# Fitting a nanobody to a phosphopantetheine attachment site

The target, a phosphopantetheine attachment site from Bacillota: MEELLEILNEIDDSIDYENETALIDDQLLDSFAIITLVSELEDAFDISIEASEMMPVNFNSAKAIWAMVQRLQED

The starting nanobody: QVQLQESGGGLVQAGGSLRLSCTTSGFTFGLAIESWFRQAPGEEREFVGAILGPFDIEDYADSVKGRFTISRDNAKNTFYLQMNSLKTEDTAVYYCARLAYKRRGRFETVWGQGTQVTVSS

Here is the predicted structure of the unmutated complex.
């Protein structure tokens, strides 16, 4: 979780990720930020994020991103 | 290999509208930014707008916000630039581009050949 917050803050440090619930829906992250985020998540957590996981519900909050990461780490 | 082909360019009067299409041949899945750039004679190529699939996040240059809209049709492997309220300063060669994420920090960028848009007063 702390490593996830470090990645998010490296991309954009102006967002309160612990309380934000609409990162995608309110377009708080731009296209390049999101593509970078996916790349960094795959590297940092040694996971593969398939296109089927790339939905707003999985990316709208730090909690949702973390839940997806943990699920993908299980295989 | 992915290839892009623009269409829909032409001559239009100021205040008019055009829709550009960019058809992607080959393999088109996963996380990608599909974008439009333009280049006027004697100028640098400039960003116009982009859409991120599959999230549909849209980004636009300030000069075109509210007038241009990017959309895509995944069934046809095509994305579009709808240009409304055209101005003479919008005259340029318009290029489509696709930046695809290929996993583990690898990216692939492909450009189209360009289509001329001319806005007359």
């Amino acid at each position: 979780m702390e490593e996830l917050l470090e990645i998010l803050n490296e991309i954009d440090d102006s967002i309160d990720y612990e309380n934000e619930t609409a990162l995608i829906d309110d377009q708080l992250l731009d296209s390049f930020a999101i593509i970078t985020l996916v790349s960094e998540l795959e590297d940092a957590f040694d996971i593969s994020i398939e296109a089927s996981e790339m939905m707003p519900v999985n990316f709208n909050s730090a909690k949702a991103i973390w839940a997806m990461v943990q699920r993908l780490q299980e295989d | 290999q992915v290839q892009l082909q623009e269409s829909g360019g032409g001559l239009v009067q100021a205040g008019g509208s055009l829709r550009l299409s960019c058809t992607t041949s080959g393999f088109t899945f996963g996380l990608a930014i599909e974008s439009w750039f333009r280049q006027a004679p004697g100028e640098e190529r400039e960003f116009v707008g982009a859409i991120l699939g599959p999230f549909d996040i849209e980004d636009y240059a300030d000069s075109v916000k509210g007038r241009f809209t990017i959309s895509r049709d995944n069934a046809k492997n095509t994305f579009y630039l709808q240009m409304n309220s055209l101005k003479t300063e919008d005259t340029a060669v318009y290029y489509c581009a696709r930046l695809a994420y290929k996993r583990r920090g690898r990216f692939e960028t492909v450009w189209g050949q360009g289509t001329q848009v001319t806005v007359s007063s």

The site centers on a target helix bearing Ser31, Phe32, Ile34, Ile35, Val38, Ser39 and Glu42, beside a hydrophobic patch that includes Ile24, Met54 and Met55. The binder's CDR1 and CDR2 loops cover the patch and the start of the helix, while CDR3 reaches its acidic far end. Numbering runs sequentially along each chain.

Nothing here is measured in a lab: every structure and outcome is computed.

## The hydrophobic patch and the helix

Would the L31I/F55L/R103H mutant outcompete the starting design for the target? Yes, by a wide predicted margin, and it becomes the current lead.

Binder Ile31 trades target Val38 for Ala51, and binder Leu55 trades target Phe59 for Pro56, each keeping its other partners. Binder His103 gives up arginine's hydrogen bond to target Ser48 and salt bridge to Glu50, instead hydrogen-bonding to Glu42 and resting against Glu50. The new shapes may fit better, but no single swap can take the credit.

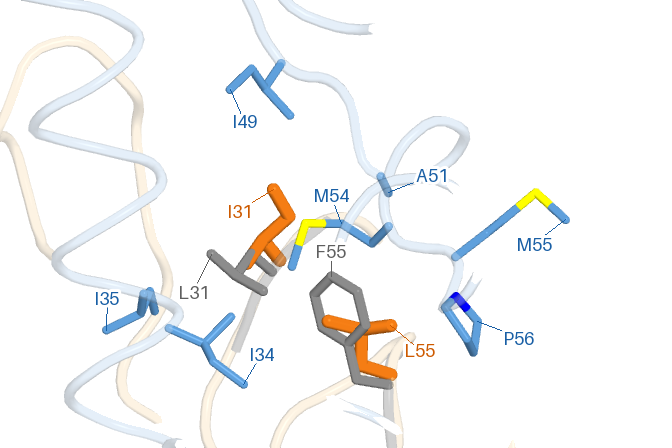
F55L and L31I near target Ile35, Ala51, Met54 and Pro56, with old side chains gray, new ones orange and target residues blue. Only one of the repeated predictions is pictured each time, with dashes for its possible hydrogen bonds; a bond that most other predictions lack is treated as absent in the text.

How does Y101N change affinity? It is predicted to lower it, so the lead stands. Binder Tyr101 lies across target Ile35, Val38, Ser39 and Glu42. Asparagine keeps a hydrogen bond to Glu42 but packs only against Ile35, suggesting that the ring's broad coverage matters.

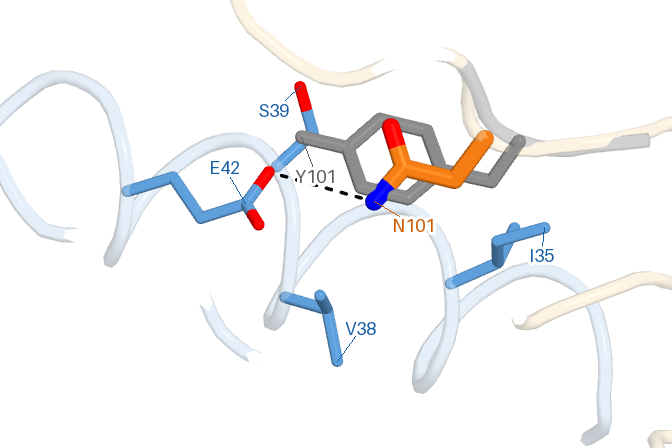
Y101N beside target Ile35, Val38, Ser39 and Glu42.

## Around CDR2

Will the target be bound less tightly after I57G? Yes, far less tightly in the prediction. Binder Ile57 touches target Asp30 and Ile34, and its backbone hydrogen-bonds to Ser31. The mutant cannot be placed reliably, perhaps because glycine both removes the packing and loosens the loop.

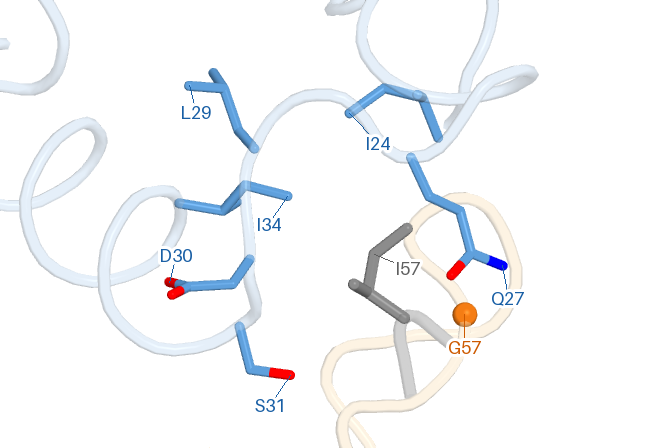
I57G, laid onto the earlier design's pose, near target Asp30, Ser31 and Ile34.

Is P54L/L55T/R104S a good idea for binding? No, predicted binding drops sharply, and no convincing complex emerges. In the lead, binder Pro54 and Leu55 cover the patch around target Met54, while binder Arg104 forms a salt bridge with target Asp46. A small polar threonine may suit that patch poorly, though this mutant cannot separate the three swaps.

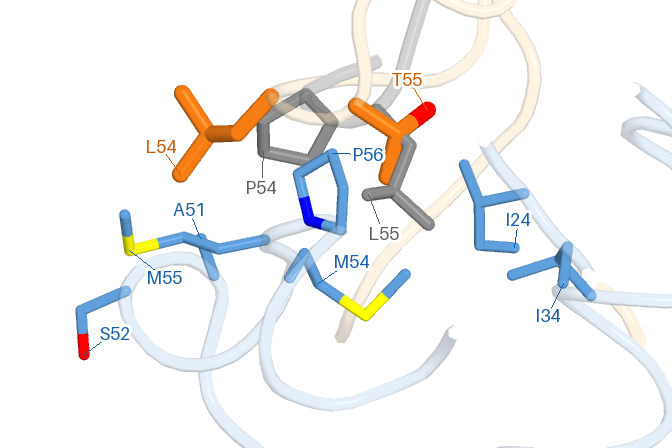
L55T and P54L near target Ile24, Ile34, Ala51 and Met54.

What is I33Y/L52Y/R104N likely to do to binding? It is expected to diminish it greatly. Binder Ile33 and Leu52 normally fit around target Ser31 and its hydrophobic neighbors, where two tyrosines may be too bulky. Binder Asn104 also lacks the charge to pair with target Asp46. With no dependable pose, the cause stays uncertain.

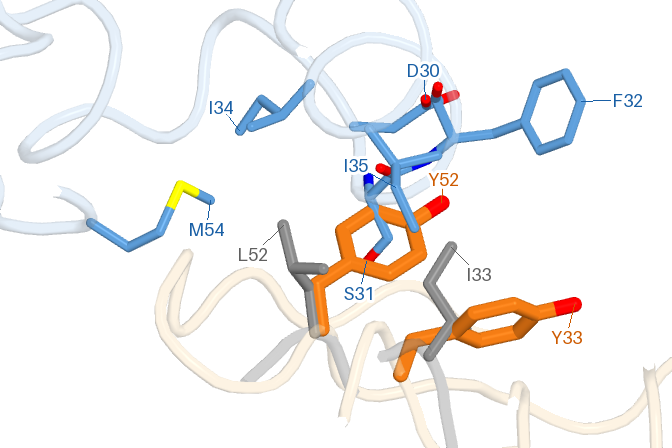
I33Y and L52Y, laid onto the earlier design's pose, near target Ser31, Phe32, Ile34 and Ile35.

Does E58T leave binding intact? Yes, it is predicted to be essentially untouched, and the swap is not kept. Binder Glu58 only grazes target Gln27 and Ser31, and threonine grazes Gln27 alone, as befits a peripheral position. The backbone hydrogen bond from binder Ile57 to target Ser31 disappears at no evident cost.

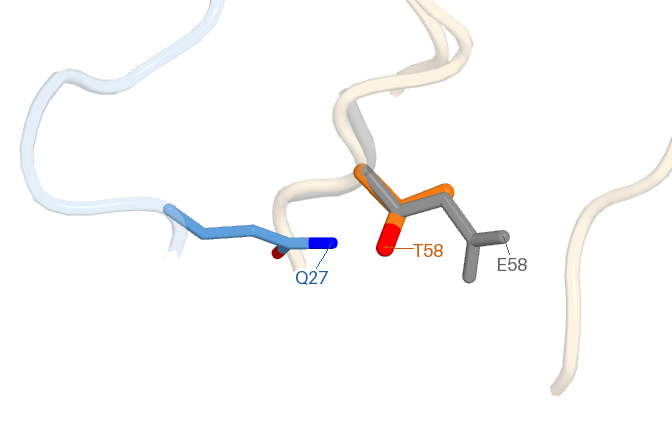
E58T beside target Gln27.

## The two ends of the helix

Would G105Q outcompete the current lead? Plausibly not; they are modelled as evenly matched, and glycine stays. Binder Gly105 just brushes target Ser39, whereas glutamine settles against Ser39 and Asp43. Extra contact at this polar rim seems to add little.

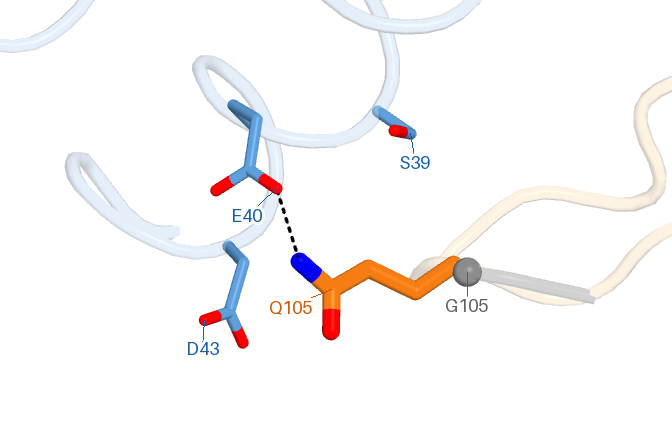
G105Q beside target Ser39, Glu40 and Asp43.

How does I57H/D59K/R104L change affinity? Computed affinity falls steeply, and the mutant has no trustworthy pose. The swaps replace binder Ile57, which leans on target Ile34, binder Asp59, which hydrogen-bonds to the backbone and side chain of target Ser31, and binder Arg104, the partner of target Asp46. Lysine might look attractive beside target Asp30, but it cannot accept hydrogen bonds as aspartate does, which may be part of the loss.

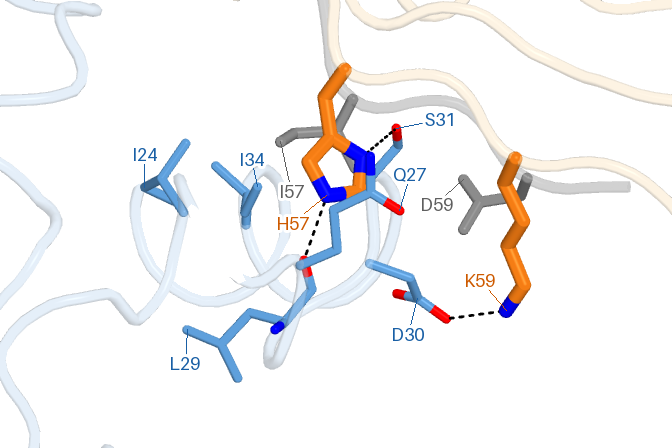
I57H and D59K near target Asp30, Ser31 and Ile34.

Will the target be held less tightly after R104K? No, about equally tightly by prediction, and the lead is unchanged. Binder Arg104 hydrogen-bonds to target Glu42 and Ile47 and pairs with Asp46, while lysine merely skims Glu42. Those polar links appear to be worth less than they look.

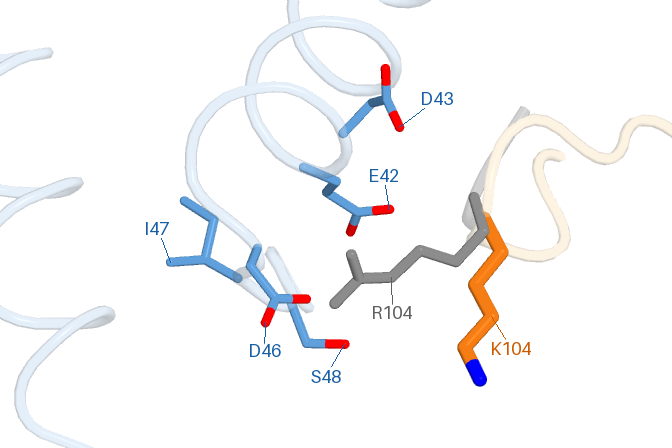
R104K near target Glu42, Asp46 and Ile47.

Is D56N/Y101K/R106G a good idea or a bad one for binding? A bad one, as predicted binding drops. Binder position 56 has no steady contact before or after, and binder Gly106 gains only a faint touch on target Ser39. Binder Lys101 makes a salt bridge with target Glu42 but leaves Ser39, and binder His103 loses its hold on target Glu42 and Glu50. A charge pair may be a poor substitute for the ring, though the other swaps could contribute.

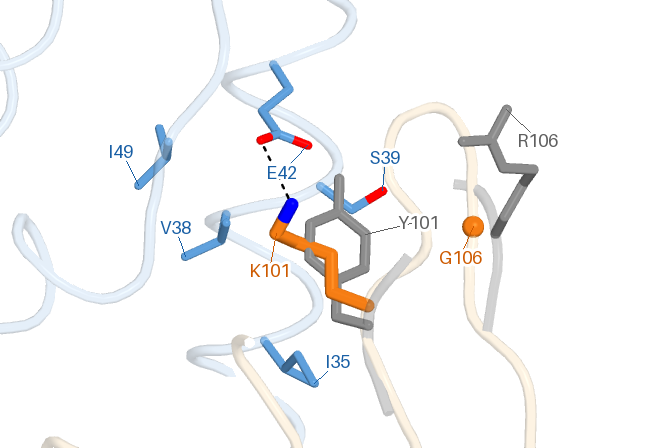
Y101K and R106G near target Ile35, Val38, Ser39 and Glu42.

What is H103D likely to do to binding? It is expected to weaken it. Binder His103 hydrogen-bonds to target Glu42 and touches Glu50, whereas aspartate hardly reaches Glu42. Repulsion from the two glutamates is a reasonable explanation.

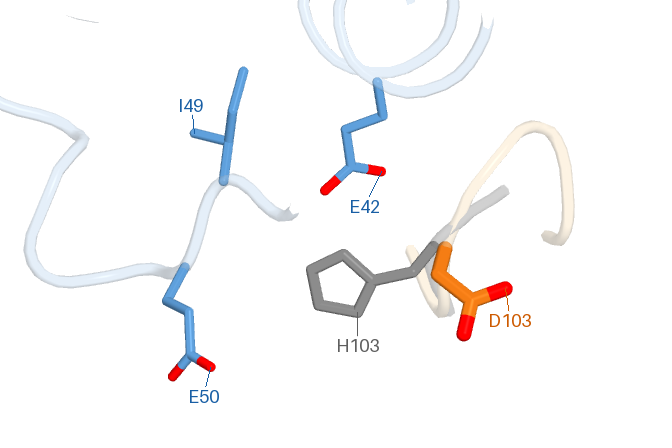
H103D near target Glu42, Ile49 and Glu50.

## Across the hydrophobic face

Does L55F/D59M/Y101S leave binding intact? No, it severely impairs modelled binding, and the mutant's placement is unresolved. On the binder, Phe55 returns to the position facing target Met54, Met59 lacks the carboxylate that engages target Ser31, and Ser101 lacks the ring that spans the helix. Any of these could contribute.

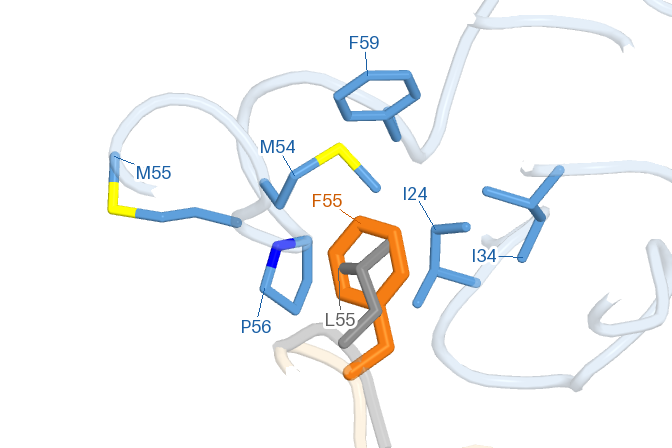
L55F near target Ile24, Ile34, Met54, Pro56 and Phe59.

Would Y101M outcompete the current lead? No, it is predicted to lose. Binder Met101 keeps target Ile35 and Val38 but drops Ser39 and Glu42, including the hydrogen bond. Hydrophobicity alone seems insufficient here.

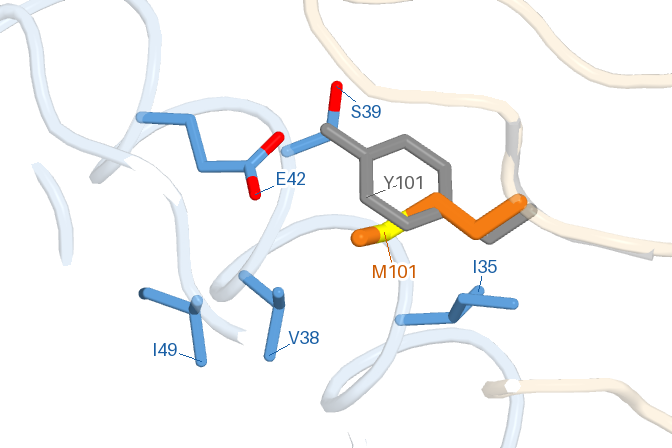
Y101M beside target Ile35, Val38, Ser39 and Glu42.

How does I33T/L52T/Y101F change affinity? The prediction is a decrease. Binder Thr33 retains target Phe32 but loses Ser31 and Ile35. Binder Thr52 keeps leucine's partners and adds a hydrogen bond to the backbone of target Ser31. Binder Phe101 preserves the ring's packing but cannot hydrogen-bond to target Glu42. The cost could lie in reduced hydrophobic surface, the missing hydroxyl or both.

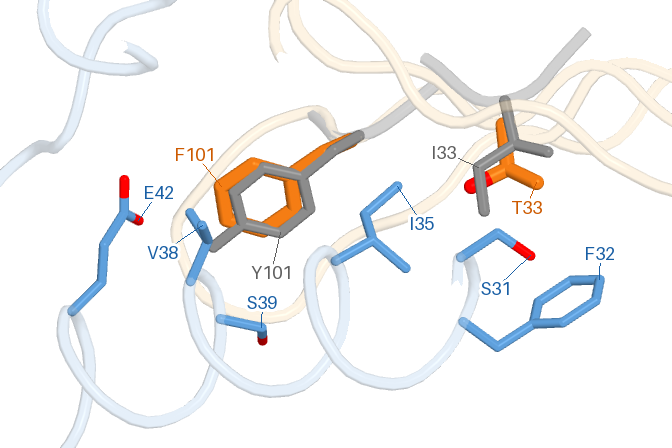
Y101F and I33T near target Ser31, Phe32, Ile35 and Glu42.

Will the target be bound less tightly after P54L? No, more tightly in the prediction, and this mutant becomes the current lead. Binder Leu54 touches target Ala51 and Met54 just as proline does, so its own contacts do not explain the gain.

Nearby, binder Ala50 now meets target Phe32, binder Ile57 meets target Ile24, and the backbone of binder Leu52 hydrogen-bonds to target Ser31. Removing proline may let CDR2 settle more closely. The earlier loss with P54L/L55T/R104S therefore probably stems from the other swaps or the combination.

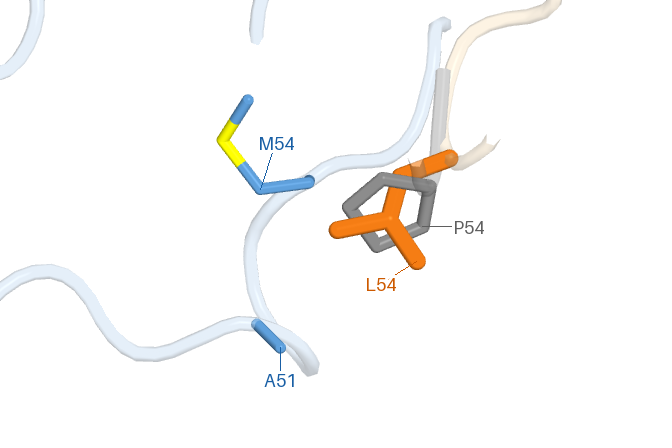
P54L beside target Ala51 and Met54.

Is Y101N a good idea on this new lead? No, predicted binding drops sharply, and tyrosine stays. Of the tyrosine's contacts along the helix, binder Asn101 retains only a hydrogen bond to target Glu42. Again, that bond seems unable to stand in for the ring.

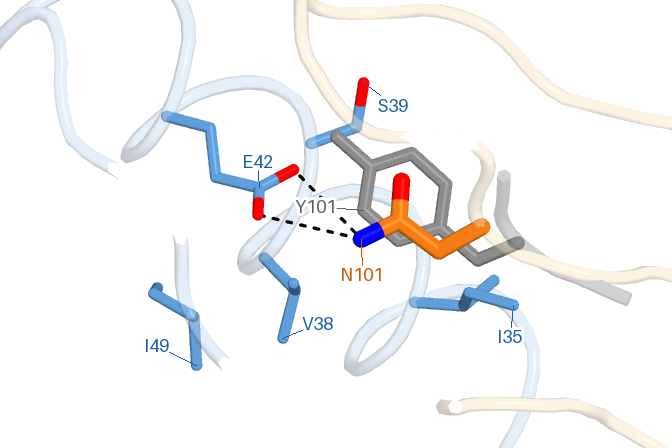
Y101N near target Ile35, Val38, Ser39, Glu42 and Ile49.

## The whole interface

The best design carries L31I/P54L/F55L/R103H. It is predicted to bind far better than the start, with moderate confidence in the modelled interface.

Its sequence: QVQLQESGGGLVQAGGSLRLSCTTSGFTFGIAIESWFRQAPGEEREFVGAILGLLDIEDYADSVKGRFTISRDNAKNTFYLQMNSLKTEDTAVYYCARLAYKHRGRFETVWGQGTQVTVSS

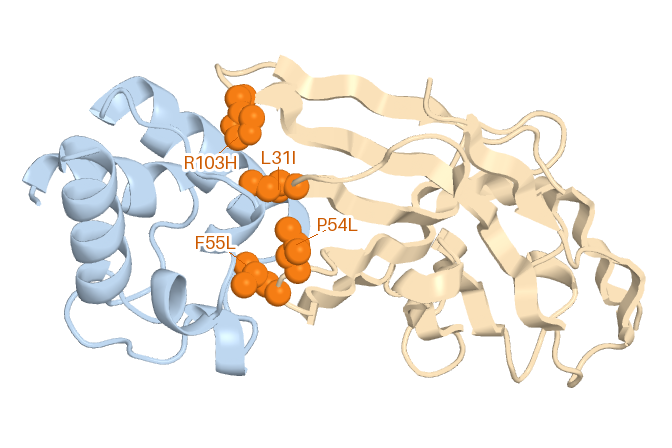
The final complex, with the target pale blue, the binder pale orange and side chains that differ from the start as orange spheres.

The predictions favor aliphatic side chains in CDR1 and CDR2. Binder Ile31, Leu54 and Leu55 cover the patch around target Met54, while binder Ile33, Leu52 and Ile57 surround the start of the helix. Binder Asp59 adds hydrogen bonds to target Ser31, although its contribution is never isolated.

In CDR3, they favor binder Tyr101, which combines a broad ring with a hydrogen bond to target Glu42, and histidine over aspartate at binder position 103. Binder positions 58, 104 and 105 tolerate the single swaps tried.

They argue against glycine at binder position 57, losing the ring at 101 and placing an acid at 103. More tentatively, since these swaps come in groups, they disfavor tyrosine or threonine at 33 and 52, threonine at 55, and replacing Asp59.